The target is a bacterial TfoX N-terminal domain-containing protein.

Target sequence: MKRDDGFIDYLHELLDPLGAISTRRMFGGHGVYCGGVFFAIVIDNRLYLKVDDETRAQFDAAGCAPFVYEGKDKPVEMSYWSAPEAAMDSEEEMRPWAKLAIAAALRKPAKKAARVKATAAKRKRTPSA

Starting minibinder sequence: SDEQDKRNRELTIEVVEANMELIMYYSDLLDQPGLDEGERARIRRRMIRDLRASVNRRVEKGLISQEVADKAMKIILKIFSQ

A model of the two together, with the target as the first chain:
Amino acid sequence: MKRDDGFIDYLHELLDPLGAISTRRMFGGHGVYCGGVFFAIVIDNRLYLKVDDETRAQFDAAGCAPFVYEGKDKPVEMSYWSAPEAAMDSEEEMRPWAKLAIAAALRKPAKKAARVKATAAKRKRTPSA
Amino acid sequence: SDEQDKRNRELTIEVVEANMELIMYYSDLLDQPGLDEGERARIRRRMIRDLRASVNRRVEKGLISQEVADKAMKIILKIFSQ
């Protein structure tokens, strides 16, 4: 039995009031969408929410930390930060944090353009010759 | 300048994160039952090729510098190669 299935089910319940929540598998985790907006990731049964310069201080003050990939070289800090502990307790507590993450995800215009066409679509450039 | 360096780091992370959906697409393909080692290797090579193409397109459009593209690609490869 997979604990991942239970955690993802719980996240759907926790995030349900935001609208159309969907998840997609990723190496070691999942990506989380609301209405087609990619705003969070799940790694090792922990939820990380999209953060930007406008919201970073709020996440920092709440004791949240960025997801850090620790390879053999320098650590890689992603702009997805752990959800506050209290936010994992209920839909009401999660809602303001999830909304901050969705807003941060929408503030990246390049991401919005990429999402409209985000697939393994065929490349249009000339192969290097 | 410190402001340009901060912007370059932000762009680098943005490029890395913009490619996570492409990685999720290939993760789905790799999770299919019945794939042999050759098929898995081919899918991984396609993933890397498509990620490089995606990053390079941003350079071609003038959205990022080659320096940012190289850093982003290095991070992408480290994250997903373990």
């Amino acid at each position: 039995m997979k604990r991942d299935d239970g955690f993802i089910d719980y996240l759907h319940e926790l995030l349900d009031p935001l609208g159309a929540i969907s998840t997609r598998r990723m190496f070691g985790g999942h990506g989380v969408y609301c209405g087609g907006v990619f705003f969070a990731i799940v790694i090792d049964n922990r939820l990380y929410l999209k953060v930007d310069d406008e919201t970073r201080a709020q996440f920092d003050a709440a004791g949240c930390a960025p997801f850090v990939y620790e390879g053999k070289d320098k650590p890689v800090e992603m702009s997805y930060w752990s959800a506050p502990e209290a936010a994992m307790d209920s839909e009401e507590e999660m809602r303001p944090w999830a909304k901050l993450a969705i807003a941060a995800a929408l503030r990246k215009p390049a991401k919005k353009a990429a999402r409209v066409k985000a697939t393994a679509a065929k490349r249009k450039r000339t192969p290097s010759a | 300048s410190d402001e340009q360096d901060k912007r370059n780091r932000e762009l680098t992370i943005e490029v890395v994160e913009a490619n996570m959906e492409l990685i999720m697409y290939y993760s789905d393909l790799l999770d299919q039952p019945g794939l042999d080692e050759g098929e898995r290797a081919r899918i991984r090579r396609r993933m890397i090729r498509d990620l490089r193409a995606s990053v390079n397109r941003r350079v071609e459009k003038g959205l990022i510098s080659q320096e940012v593209a190289d850093k982003a690609m290095k991070i992408i490869l480290k994250i997903f190669s373990q």

All structures and binding effects here are computed predictions, with no experimental measurements behind them.

What does E21->N, in the binder's first helix, do? The starting design, our initial template, cannot be placed reliably on the target, so E21 has no known partners. The variant is predicted to bind more weakly. Its placement is also uncertain, leaving the loss unexplained.

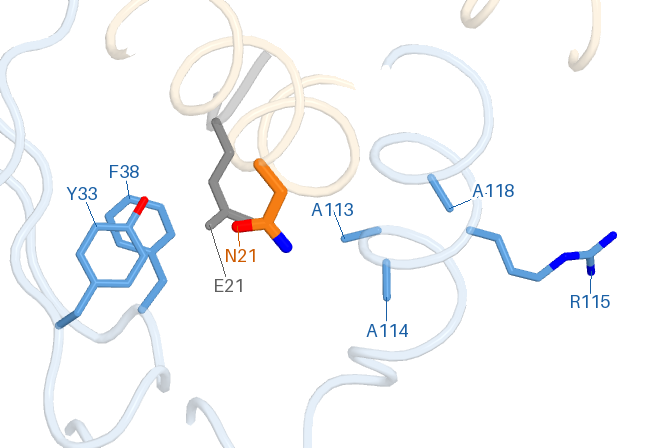
E21->N near target Y33 and F38, with the old side chain gray, the new one orange and target residues blue. The close-ups each come from a single predicted structure, whose polar contacts are dashed; the text goes by what most predictions agree on, which may be fewer bonds.

How about Y26->I, trading an aromatic ring in the same helix for a branched side chain? The contacts of Y26 are likewise unknown. The calculation disfavors this swap and offers no dependable structure to say why.

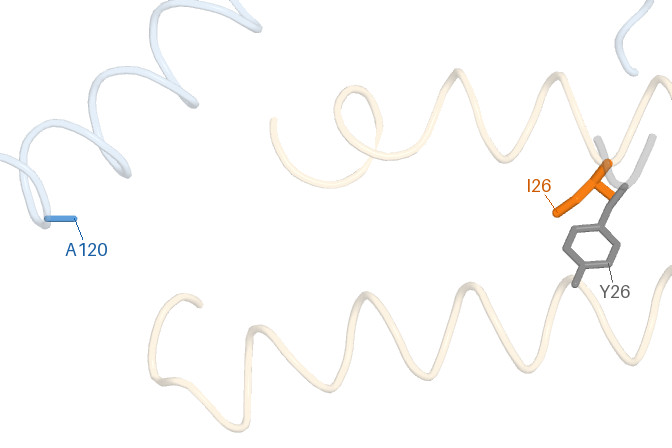
Y26->I beside target A120.

What happens with I79->E, which puts a charge at a hydrophobic position in the third helix? Again, the old residue has no assignable partners. Predicted binding is weaker. The position may prefer a nonpolar side chain, though the complex is too uncertain to show it.

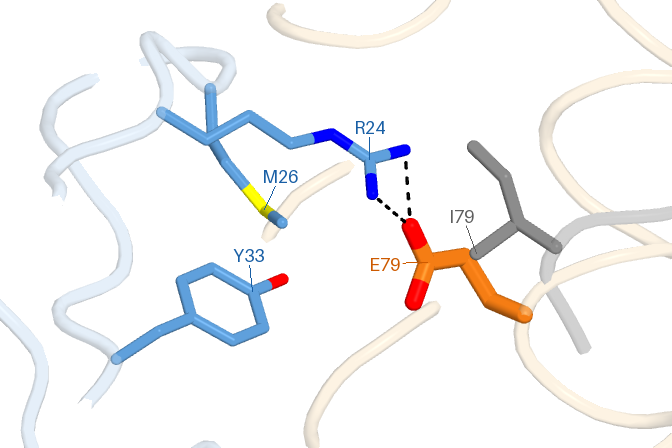
I79->E with target R24, M26 and Y33, the old binder overlaid on the new pose.

And the opposite kind of change, D28->L in the still unplaced first helix? Replacing this acid with leucine is predicted to be damaging. There are no trustworthy contacts to interpret.

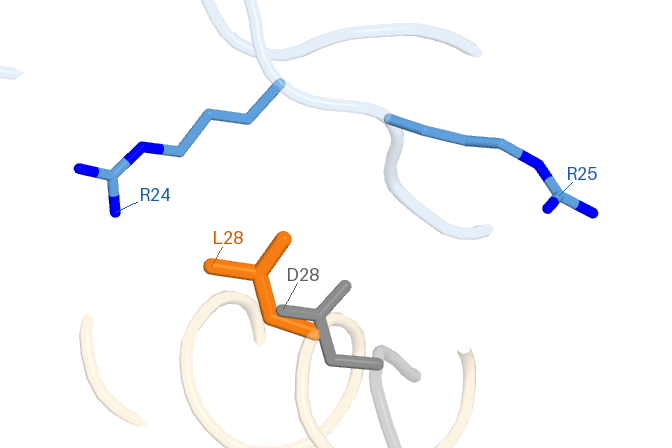
D28->L near target R24 and R25.

Does D70->E, lengthening a third-helix acid with no known partners, make a difference? Predicted binding is about the same. The binder's new E70 makes no consistent contact with the target, which may be why. The starting design remains the template.

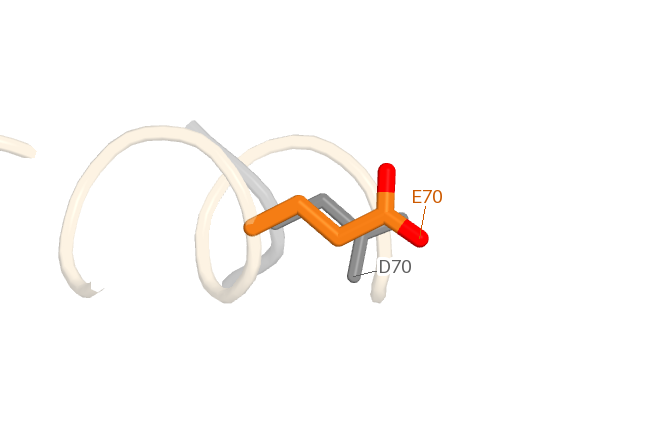
D70->E, with the old binder overlaid on the new pose and no target residue near enough to draw.

What about F80->T, at the end of the third helix, where the phenylalanine's contacts are undefined? This variant is predicted to bind much more tightly and becomes the template. The binder now has a credible placement, with T80 resting against F27 in a target loop. Perhaps the smaller threonine leaves room for that ring where phenylalanine crowded it.

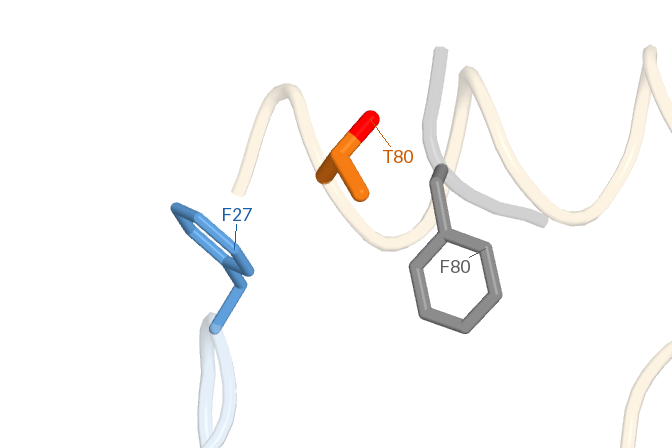
F80->T next to target F27.

How does the charge reversal D31->K fare? In the template, first-helix D31 forms a salt bridge with R25 on a target strand. The swap weakens predicted binding. K31 still lies against R25, but the neighboring bridge from binder D28 to target R24 disappears. A positive charge is probably unwelcome beside these two arginines.

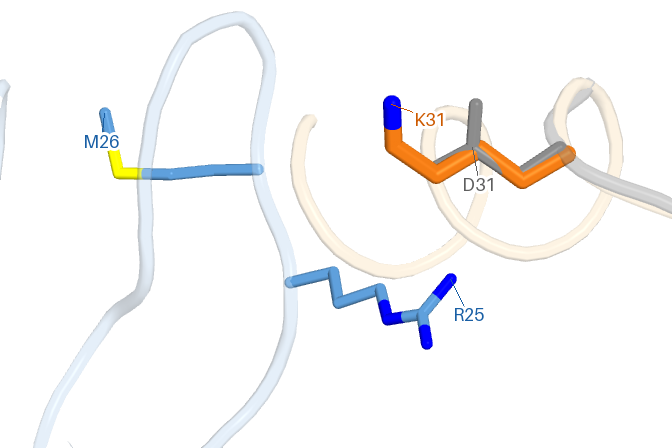
D31->K with target R25 and M26, the old binder overlaid on the new pose.

Can K71->N matter, when this third-helix lysine has no lasting contact with the target? The swap is predicted to be advantageous and joins T80 in the template. N71 only grazes target K72, but elsewhere binder S27 gains a hydrogen bond to the backbone of target F27, and binder K78 gains a salt bridge with target E70. Removing a positive charge near the target's lysine-bearing loop may let the proteins settle together.

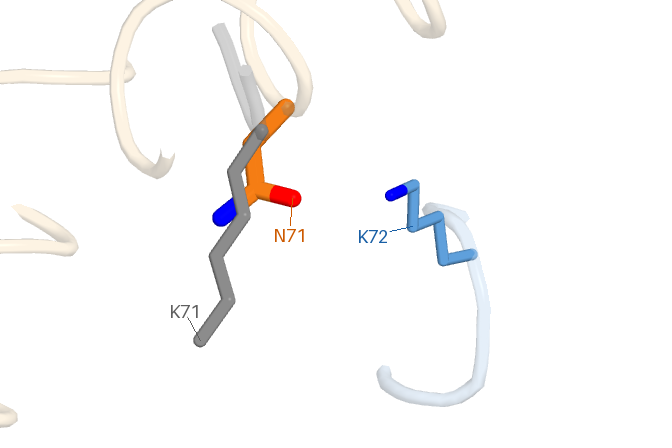
K71->N beside target K72.

What does E21->R do? In this template, binder E21 hydrogen-bonds to target Y33 and sits against both Y33 and F38. Predicted binding is far weaker, and the binder no longer has a reliable position. Together with the asparagine result, this suggests that glutamate's reach and negative charge suit the site, where it can accept a hydrogen bond from tyrosine.

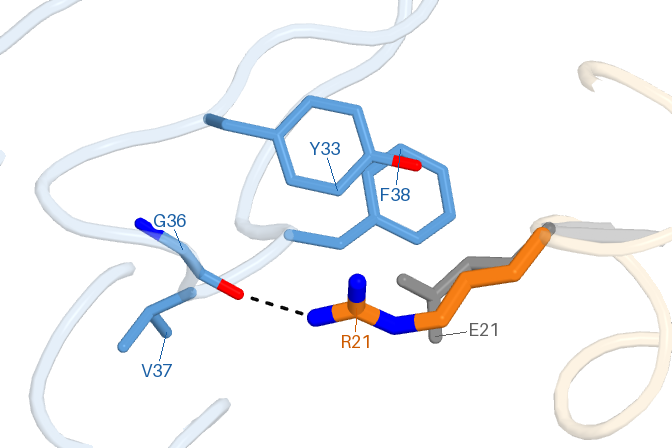
E21->R among target Y33, G36, V37 and F38.

What comes of E17->L, one helical turn away? Binder E17 forms a salt bridge with target K50, hydrogen-bonds to the side chain and backbone of S79, and touches M78 and Y80. The calculation strongly disfavors the swap, and the placement again becomes uncertain. Leucine can make none of those polar links, which probably anchor the first helix.

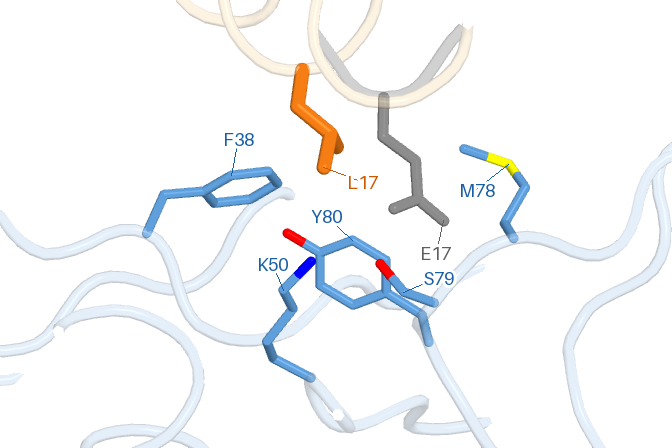
E17->L with target F38, K50, M78, S79 and Y80.

How does the template respond to I79->A, trimming a side chain that leans on target Y69? The variant is predicted to bind much more weakly. A79 still touches Y69 and hydrogen-bonds to it through its own backbone, and some packing appears elsewhere. However, binder S27 loses its hydrogen bond to target F27, and binder K78 its bridge to target E70. Isoleucine's nonpolar bulk may hold the binder in a position that alanine cannot maintain.

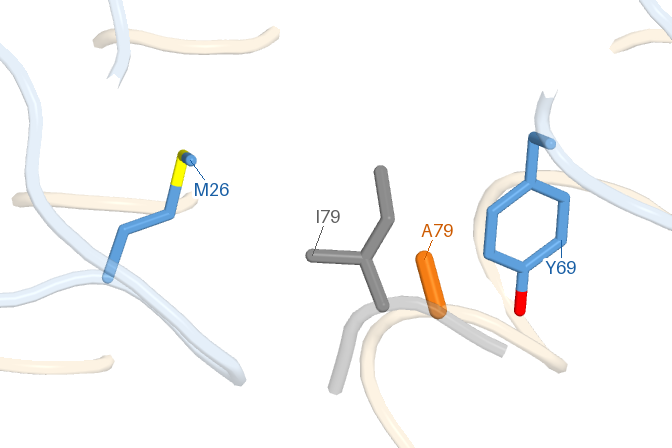
I79->A near target M26 and Y69.

And I13->A, the same trim in the first helix, where isoleucine touches target V76? Predicted binding is far stronger, so the swap enters the template. A13 now meets target M78, while binder T12 takes over V76, binder R9 rests against target K74, and binder E17 fits against target S79. A small side chain seems to let the helix lie closer to the target, outweighing the loss of the salt bridge from binder K78.

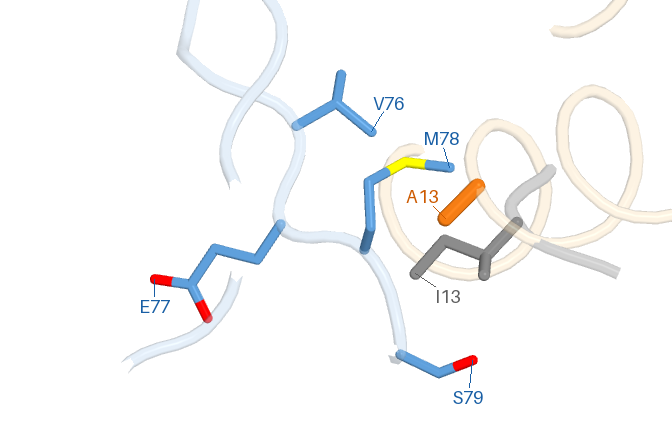
I13->A alongside target V76, E77, M78 and S79.

What if E17->Y puts a ring in place of the glutamate that bonds to target K50 and S79? The swap is predicted to be damaging. Y17 touches target F38, K50, Y80, P109 and A110, and hydrogen-bonds to the backbone of K108 and A110. This broader reach apparently cannot replace the salt bridge and the bonds to S79, which leucine also could not supply.

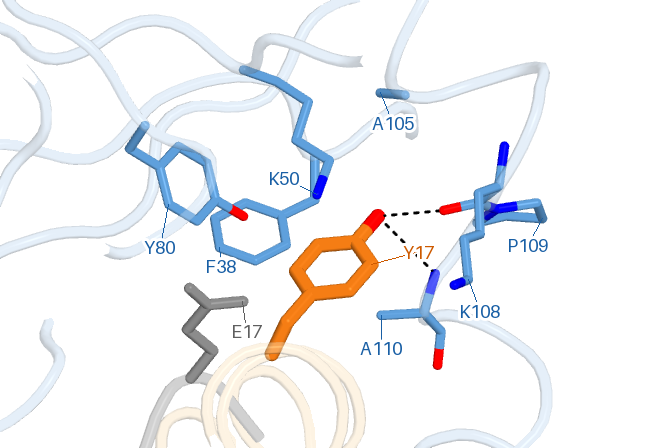
E17->Y with target F38, K50, Y80, K108, P109 and A110.

Does D31->E, lengthening the acid paired with target R25, change anything? It is predicted to be tolerated, with no real gain, and the template keeps D31. E31 lies against R25 without forming the salt bridge. That bridge thus looks dispensable, and lysine's earlier penalty more likely came from its positive charge.

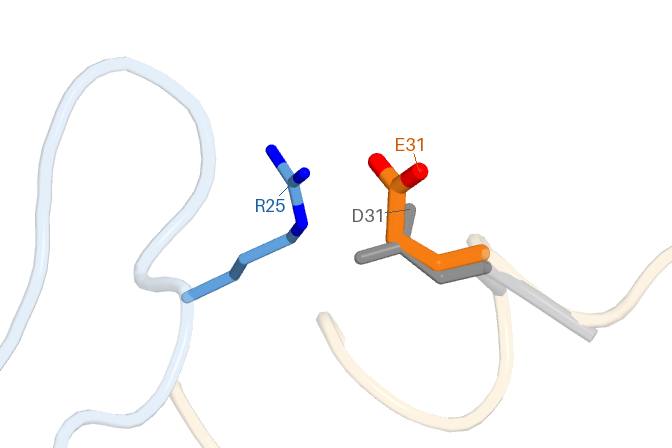
D31->E beside target R25.

What about N71->Q? In the current template, binder N71 touches target K72 and hydrogen-bonds to its backbone. Predicted binding is essentially unchanged, so N71 stays. Q71 only brushes K72, and binder K74 loses its packing against that loop. Since either neutral amide serves, avoiding lysine here may matter more than making a particular hydrogen bond.

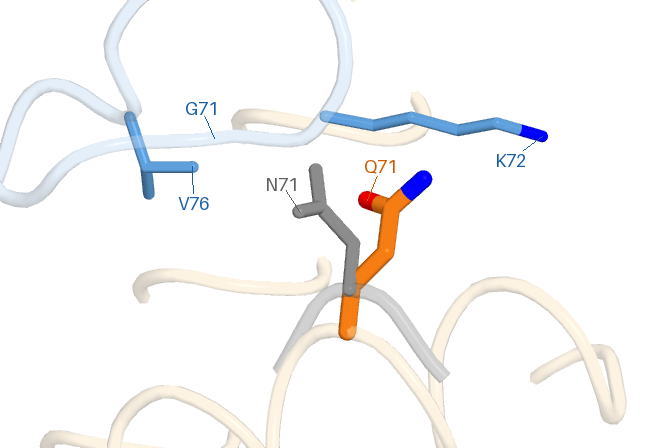
N71->Q near target G71, K72 and V76.

How does K74->W in the binder's third helix fare? This lysine lies against target G71 and K72 and hydrogen-bonds to the G71 backbone. The calculation has no clear preference, and the template is unchanged. W74 covers the same loop residues without the hydrogen bond, while binder I75 gains contact with G71 and binder N71 loses its packing against K72. The gains and losses plausibly cancel.

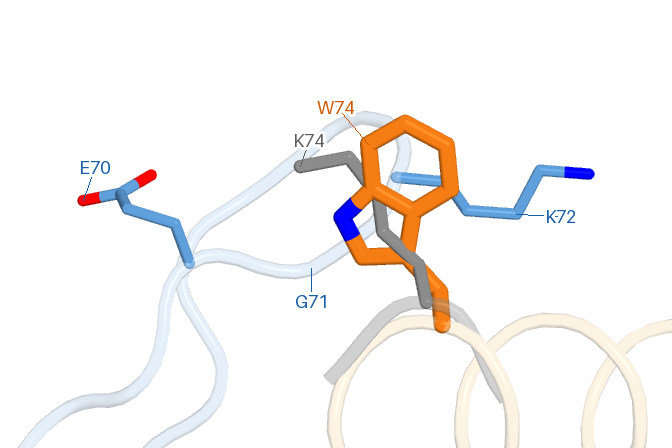
K74->W with target E70, G71 and K72.

The best design in the series carries I13->A, K71->N and F80->T, and is predicted to bind far more tightly than the start, with a confidently modelled interface.

Final sequence: SDEQDKRNRELTAEVVEANMELIMYYSDLLDQPGLDEGERARIRRRMIRDLRASVNRRVEKGLISQEVADNAMKIILKITSQ

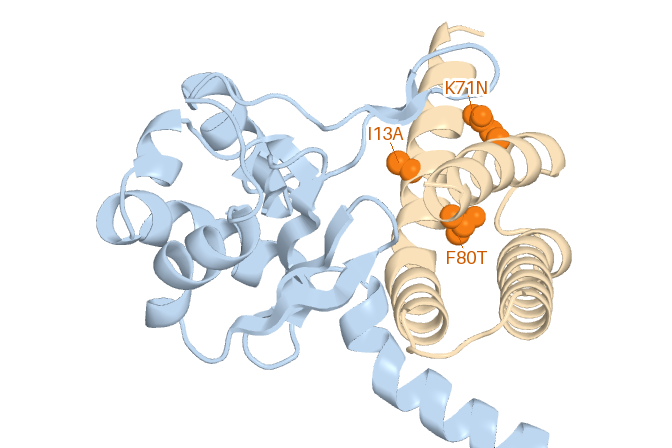
The final complex, with the target pale blue, the binder pale orange and side chains that differ from the start as orange spheres.

For this target, the predictions favor a first helix held by two glutamates: E17 against target K50 and S79, and E21 against target Y33 and F38. They also favor a small residue at binder position 13, beside target M78, and acids at 28 and 31, facing target R24 and R25. In the model, binder M20 and M24 cover target M26 and F38, while binder I23, L30 and M47 gather around target F27, although no variant tests these positions.

On the third helix, the calculation prefers a bulky nonpolar residue at 79 against target Y69, threonine over phenylalanine at 80, and a neutral amide at 71. Binder positions 70 and 74 tolerate the swaps tried. The changes to avoid are replacing either anchoring glutamate, placing lysine at 31 or 71, shrinking or charging 79, restoring bulk at 13 or 80, and, on less certain structural grounds, putting isoleucine at 26 or leucine at 28.